The target is the transcription elongation factor GreA from Bacteroidota, possibly a single domain of it.

Target sequence: METPTYLTKEGFEKLKNKLNKLIHEERPQIAQMIAEAREKGDITENAEYDAAKDAQSKLENEISQLQLLLANVKIIEEDEIDKSQVRILTVVTIKNLSNNQIISYKLVPDKEADLKQKHLGINSPVAQALLGKKIDDIVEINVPAGIIKYKILKIE

Starting binder sequence: SEAIRRTRAEIDDLQFRWLMAAAYVHAFPGTPEAADKRRLMPRIARRLYRLRRRLNRLEAEWAASQ

Predicted starting complex, target first:
Amino acid sequence: METPTYLTKEGFEKLKNKLNKLIHEERPQIAQMIAEAREKGDITENAEYDAAKDAQSKLENEISQLQLLLANVKIIEEDEIDKSQVRILTVVTIKNLSNNQIISYKLVPDKEADLKQKHLGINSPVAQALLGKKIDDIVEINVPAGIIKYKILKIE
Amino acid sequence: SEAIRRTRAEIDDLQFRWLMAAAYVHAFPGTPEAADKRRLMPRIARRLYRLRRRLNRLEAEWAASQ
């Protein structure tokens, strides 16, 4: 028994949609490319055929891995989160006490992490230090050459 | 002093970059990008230790010149 993958409902739907696109859009497109390369039938066409077959193999592996992932999912409900403390799916606003910079992160399952959108994976060192803390708590994180101190300003 | 402020800012920036690299590695440990970040993190750490020593020296010089 493999450990289940934890996702939000939104994260699950996103991966389902990706799988559907791979199966219903990309898979037929690659099959078409293979058929077209085969119809030309010369040495040049063998190189195109080989490239298309390689792409097919990578696509089928991606489909298989995504199907396996989605077969073992446990959904995390956002509406049931107590927001008096930092928990998964809360948005935490923190202030760096050394330079007064303020930043917000939403704590999400690792598979849904996206630092460009400020979605921080729950098992990252920063998220682990923030979990269970309350507004006005000061969190210390060990980093090379020092300690970063964050003050929790807001949990929503 | 300007040198102190600049050195502190660089330390803050690199510590943040180190933390975000660590966050990426924890979320996506088997990817080539994670391997790149694991190689980068010791380089950031060495730079941070050098900058901390420089900052300590600059602050001592400032204090002595009060």

All structures and binding effects described here are computed, and only experiments could confirm them.

The first design combines the binder substitutions Ala27Lys and Phe28Tyr, and ranks far lower than the starting sequence, which stays the baseline. Ala27, in helix 1, originally grazes target Asp110 and Ala113, while Phe28, in the following loop, rests on Ala113. The variant has no reliable binding pose, so neither substitution can be singled out.

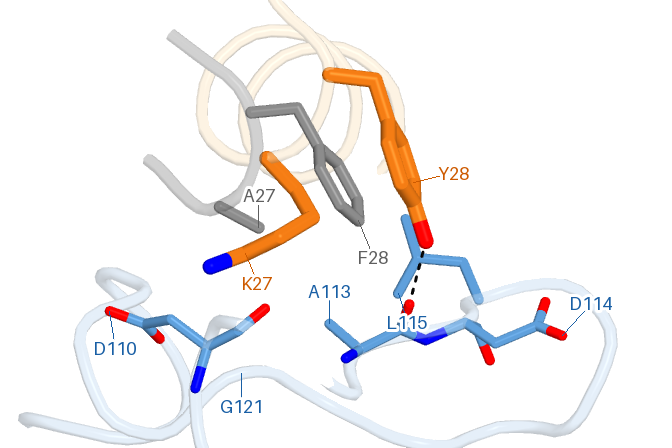
Ala27Lys and Phe28Tyr near target Asp110 and Ala113, with old side chains gray, new ones orange and target residues blue. Dashes in these pictures mark polar contacts in a single prediction; some don't hold up in repeat predictions, and the text doesn't count them.

Phe28Val with Pro42Ala is predicted to bind better. Valine gives up the contact with target Ala113, and position 42, in helix 2, has no lasting target contact as either residue. Elsewhere, binder Ala23 now packs against target Leu115. The aromatic ring at 28 appears dispensable, although the contacts do not reveal which change helps. Both enter the baseline.

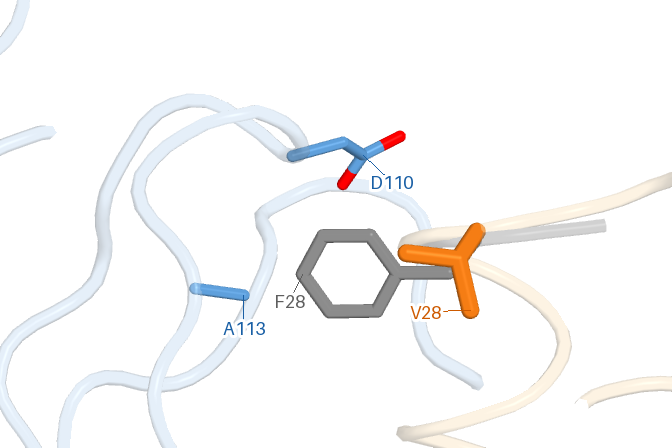
Phe28Val beside target Asp110 and Ala113.

Trp18Ile with Leu48Phe is strongly disfavored by the calculation. In the baseline, Trp18 of helix 1 covers target Val143 and Pro144, and Leu48 of helix 2 meets the same proline. Shrinking one side chain while enlarging the other may spoil this shared hydrophobic seat, and no dependable pose emerges.

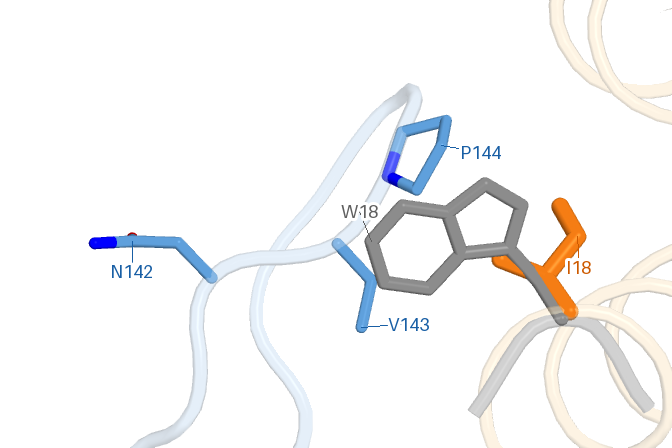
Trp18Ile near target Val143 and Pro144, with the variant laid onto the earlier pose.

Phe16Val with Arg52Trp is predicted to diminish binding sharply. Phe16, in helix 1, lies against target Ile103, and Arg52, in helix 2, hydrogen-bonds to the backbone of target Ala145. The variant cannot be placed with confidence. Lost nonpolar surface at 16 or a bulky ring at 52 could be responsible.

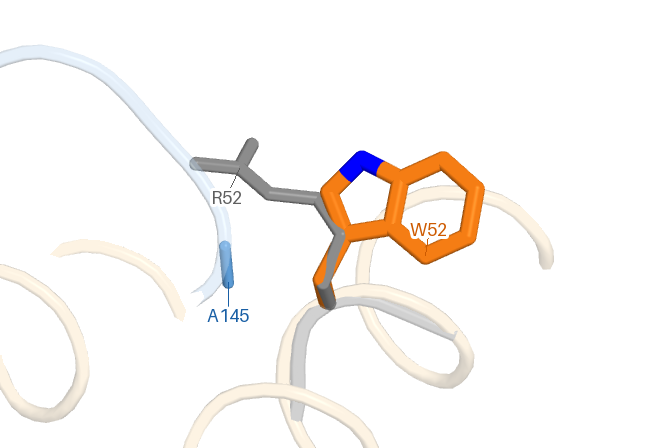
Arg52Trp near target Ala145, with the variant laid onto the earlier pose.

Asp12Thr, in helix 1, is predicted to boost binding. The aspartate's hydrogen bond to target Ser98 gives way to threonine packing against target Asn99. Binder Leu19 also gains contact with target Ile141, while binder His26 loses a bond to the backbone of target Asn123. A small neutral side chain may sit against this loop more easily than a carboxylate, which is costly to strip of water. Thr12 joins the baseline.

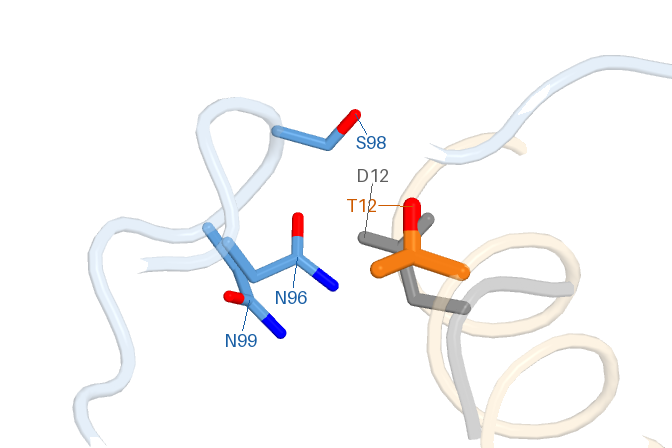
Asp12Thr beside target Asn96, Ser98 and Asn99.

The design carrying Gln15Leu and Leu48Tyr ranks far lower. Gln15, in helix 1, packs against target Val143 and Ile148 and hydrogen-bonds to the backbone of Pro144, the residue that binder Leu48 touches. The variant adopts a different pose in which neither new side chain holds a target contact. Leucine cannot replace the amide's hydrogen bond, but the larger tyrosine may be equally to blame.

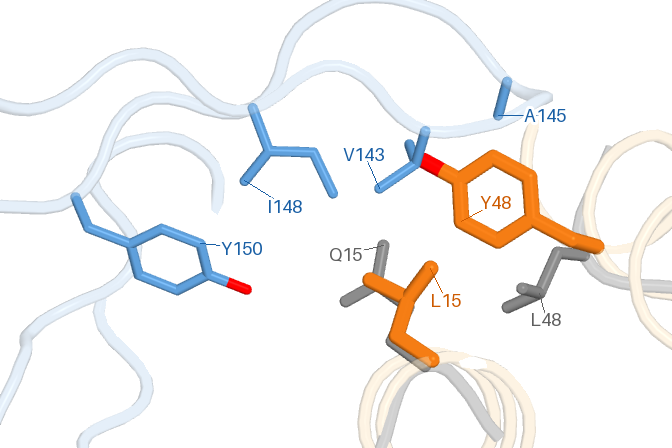
Gln15Leu and Leu48Tyr with target Val143, Ala145 and Ile148, the old binder laid onto the new pose.

With Leu19Met and Ala22Phe, both in helix 1, the binder is predicted to bind much more weakly. Leu19 normally lies against target Val126 and Ile141, and Ala22 against target Pro125. No trustworthy pose remains, possibly because the longer chain or the added ring crowds a close-fitting hydrophobic patch.

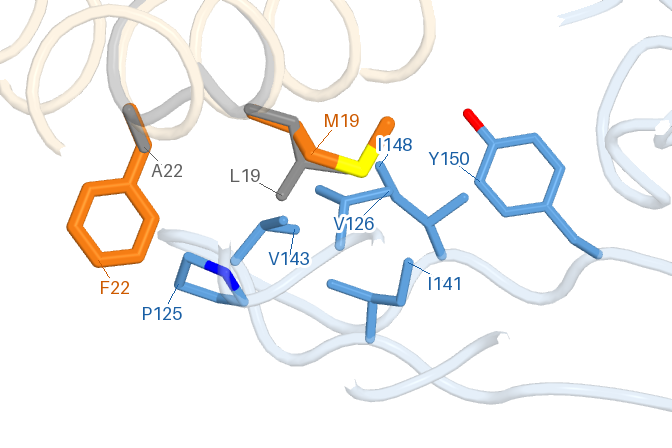
Leu19Met and Ala22Phe near target Pro125, Val126 and Ile141.

Ala27Leu is predicted to bind worse. Leucine packs against target Asp110 and Ala113, which alanine only brushes, and binder His26 gains hydrogen bonds to Asp110 and the backbone of target Asn123. However, binder Ala22 loses contact with target Pro125. The added bulk may shift the helix unfavorably, so extra contacts need not mean a better fit.

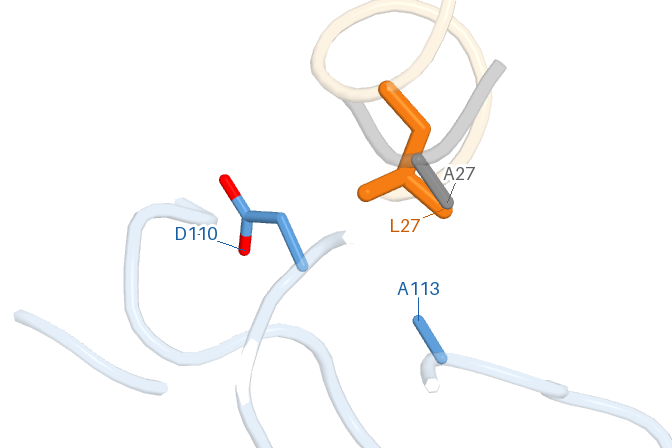
Ala27Leu against target Asp110 and Ala113.

The calculation disfavors Gln15Lys with Ala22Val. Lysine keeps the packing on target Val143 and Ile148, but bonds to the backbone of Ile147 instead of Pro144. Valine still touches target Pro125, and binder Arg52 loses its bond to target Ala145. The cost could lie in placing a charge among nonpolar residues or in a β-branched side chain poorly suited to a helix.

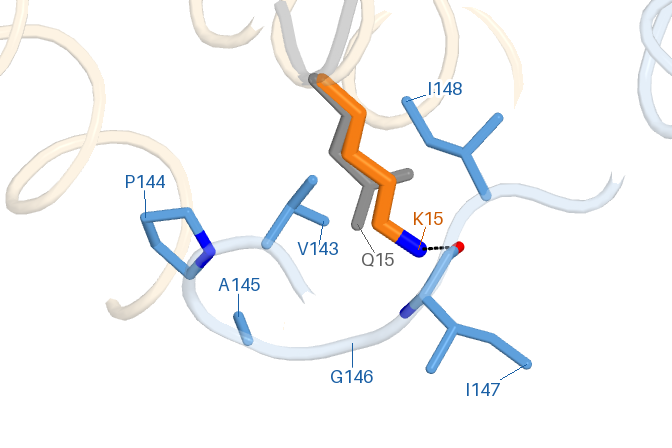
Gln15Lys beside target Val143, Pro144, Ile147 and Ile148.

Leu19Ile ranks lower than the baseline. Isoleucine retains target Val126 and reaches Pro125 and Ile148, but no longer meets Ile141. Because the two side chains are isomers, shape is the likely cause: leucine branches farther from the backbone and may fill this hydrophobic site better.

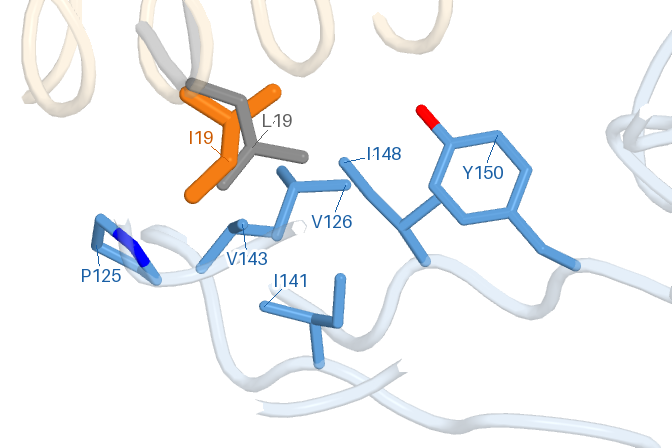
Leu19Ile among target Pro125, Val126, Ile141 and Ile148.

Ala22Tyr is predicted to bind far worse. Tyrosine contacts target Pro125 just as alanine does and finds no new partner, so the contacts alone do not explain the drop. Together with the earlier designs containing phenylalanine or valine here, it suggests little room between helix 1 and the proline.

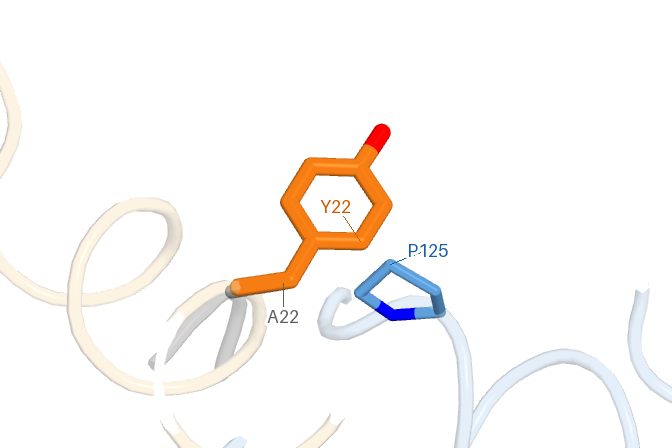
Ala22Tyr next to target Pro125.

Ala23Glu, in helix 1, is predicted to bind more tightly. Alanine only skims target Leu115, Leu120 and Ser124. Glutamate packs against both leucines and target Val126, and hydrogen-bonds to Ser124 and the Val126 backbone. Binder His26 gains bonds to target Asp110 and the Ser124 backbone, although it and binder Ala22 both leave target Pro125. Val126 lies at the start of a target helix, where free backbone NH groups plausibly welcome a carboxylate. Glu23 is carried into the baseline.

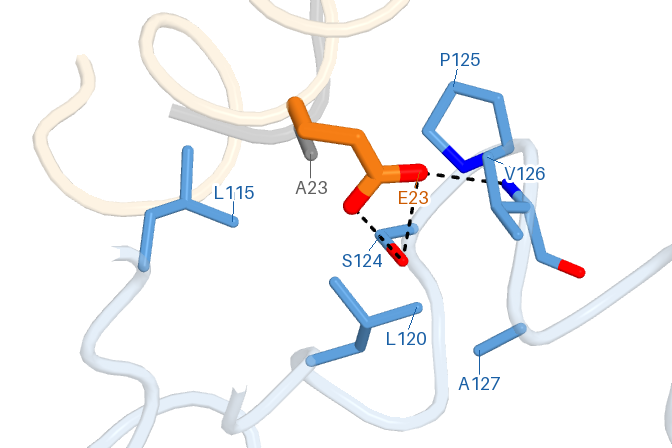
Ala23Glu among target Leu115, Leu120, Ser124 and Val126.

Glu23Ala with Tyr49Phe is predicted to diminish binding. The restored alanine touches only target Leu115, and the hydrogen bonds from position 23 disappear. Binder His26 loses its bonds to target Asp110 and Ser124, and binder Gln15 loses one to the target Ala145 backbone, though the Pro125 packing returns. Phe49, in helix 2, covers target Pro144 and Ala145 as tyrosine does. Given the previous design, removing the glutamate is probably enough to explain the decline.

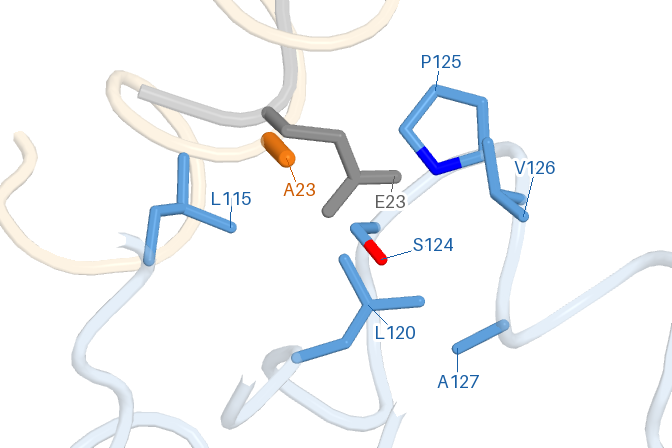
Glu23Ala near target Leu115, Ser124 and Val126.

Glu23Asp ranks far lower. Aspartate keeps the bond to the target Val126 backbone and packs against Leu120, Ser124 and Val126, but loses the Ser124 hydrogen bond and the Leu115 contact. Binder His26 also loses its bond to target Asp110. The charge is unchanged, so the site seems to require glutamate's extra methylene for reach and packing.

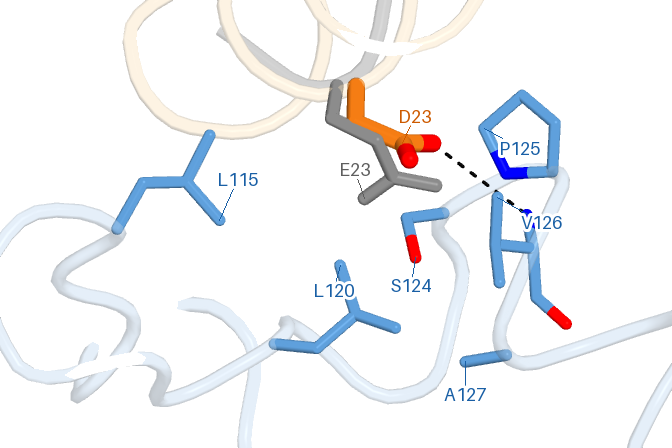
Glu23Asp near target Leu120, Ser124 and Val126.

Arg52Gln leaves predicted binding essentially unchanged. Glutamine only grazes target Ala145, without arginine's hydrogen bond to its backbone. That bond apparently contributes little, so its loss is unlikely to explain the earlier designs in which it was missing. The baseline keeps arginine.

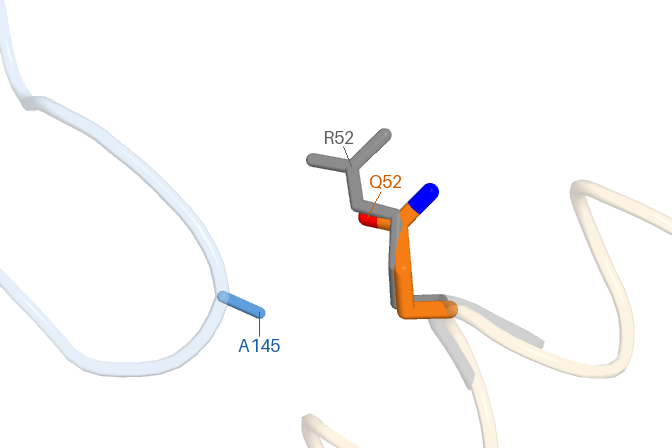
Arg52Gln beside target Ala145.

Tyr24Phe with Leu48Asn is predicted to bind more weakly. Position 24, in helix 1, packs against target Leu115 with either ring. Asn48 makes only glancing contact with target Pro144 and Ala145, and binder Gln15 loses its bond to the Pro144 backbone. A polar residue replacing the leucine on this proline is the likelier cause, although it is not tested alone.

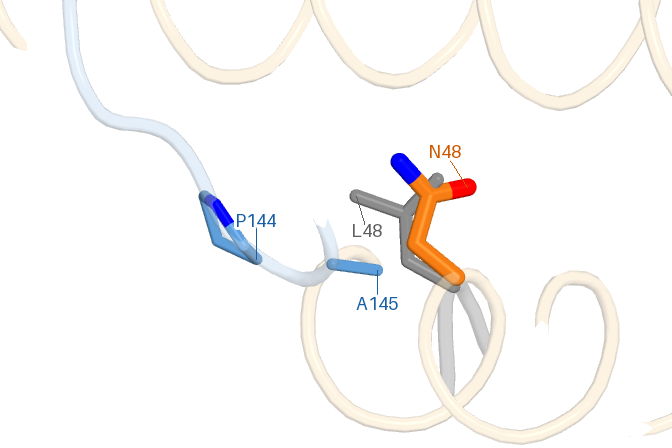
Leu48Asn near target Pro144 and Ala145.

Tyr24Lys ranks about level with the baseline, which retains tyrosine. Lysine still packs against target Leu115, presumably through its methylene groups, so this contact does not appear to need an aromatic ring.

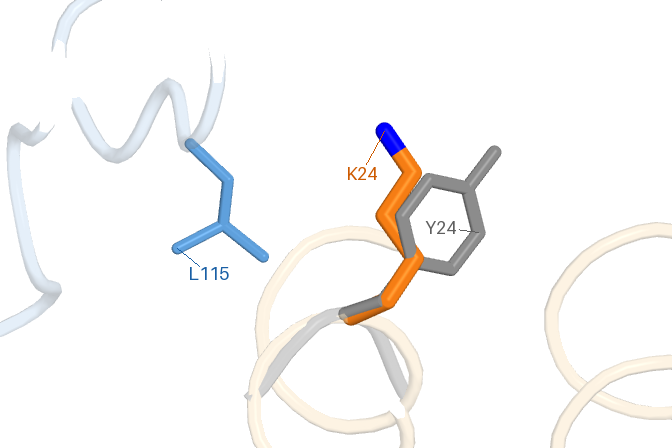
Tyr24Lys against target Leu115.

Glu23Tyr is heavily disfavored. Tyrosine packs against target Leu115, Leu120 and Ser124, but exchanges the hydrogen bonds to Ser124 and Val126 for one to the backbone of target His119. Binder Met20 also loses contact with target Tyr105. The ring is probably too bulky for this site and cannot mimic the carboxylate.

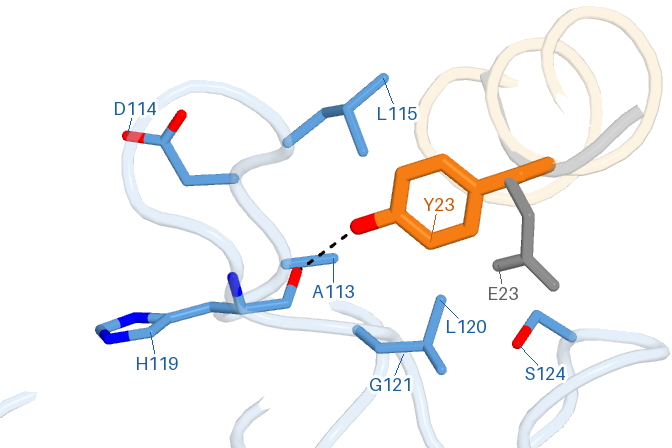
Glu23Tyr among target Leu115, His119, Leu120 and Ser124.

Leu19Tyr is predicted to bind far worse. In the baseline, leucine nestles among target Val126, Ile141 and Ile148, whereas the tyrosine variant yields no credible pose. A large ring with a polar tip probably cannot fit this nonpolar site, in keeping with the shape sensitivity seen with isoleucine.

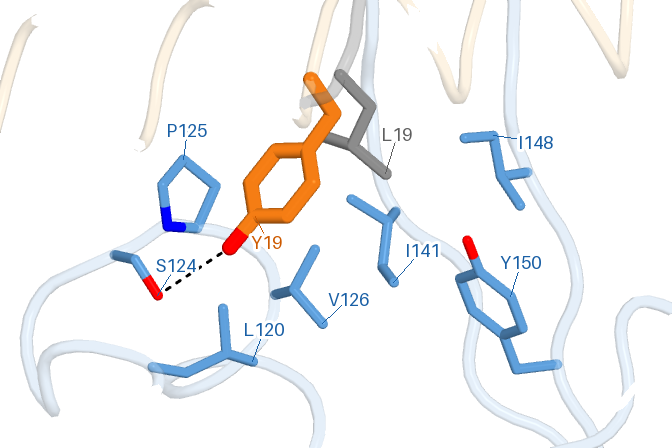
Leu19Tyr near target Val126, Ile141 and Ile148.

The best design overall carries Asp12Thr, Ala23Glu, Phe28Val and Pro42Ala. It is predicted to bind far better than the starting sequence, with a confidently modelled interface.

Final binder sequence: SEAIRRTRAEITDLQFRWLMAAEYVHAVPGTPEAADKRRLMARIARRLYRLRRRLNRLEAEWAASQ

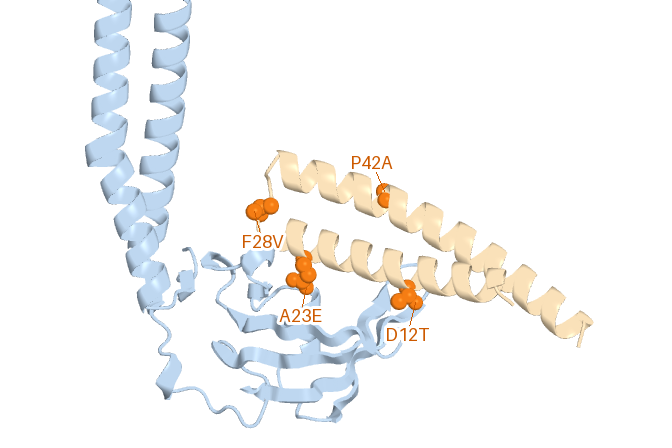
The final complex, with the target pale blue, the binder pale orange and side chains that differ from the start as orange spheres.

Against this target, the predictions favor a binder whose first helix presents glutamate at 23, bonding to target Ser124 and the Val126 backbone, and leucine at 19, set among target Val126, Ile141 and Ile148. Between them, position 22 is best left as alanine facing target Pro125. Neutral threonine is preferred to aspartate at 12, and alanine to leucine at 27. Binder Gln15, Trp18 and Leu48 gather around target Val143 and Pro144, supplying a backbone-binding amide and nonpolar cover, and appear worth keeping, although each was changed only alongside another residue. Position 24 tolerates lysine, 52 tolerates glutamine, and 28 needs no aromatic ring. The changes to avoid are large rings at 19, 22 or 23, β-branching at 19, and a shorter side chain at 23, even one that keeps the negative charge.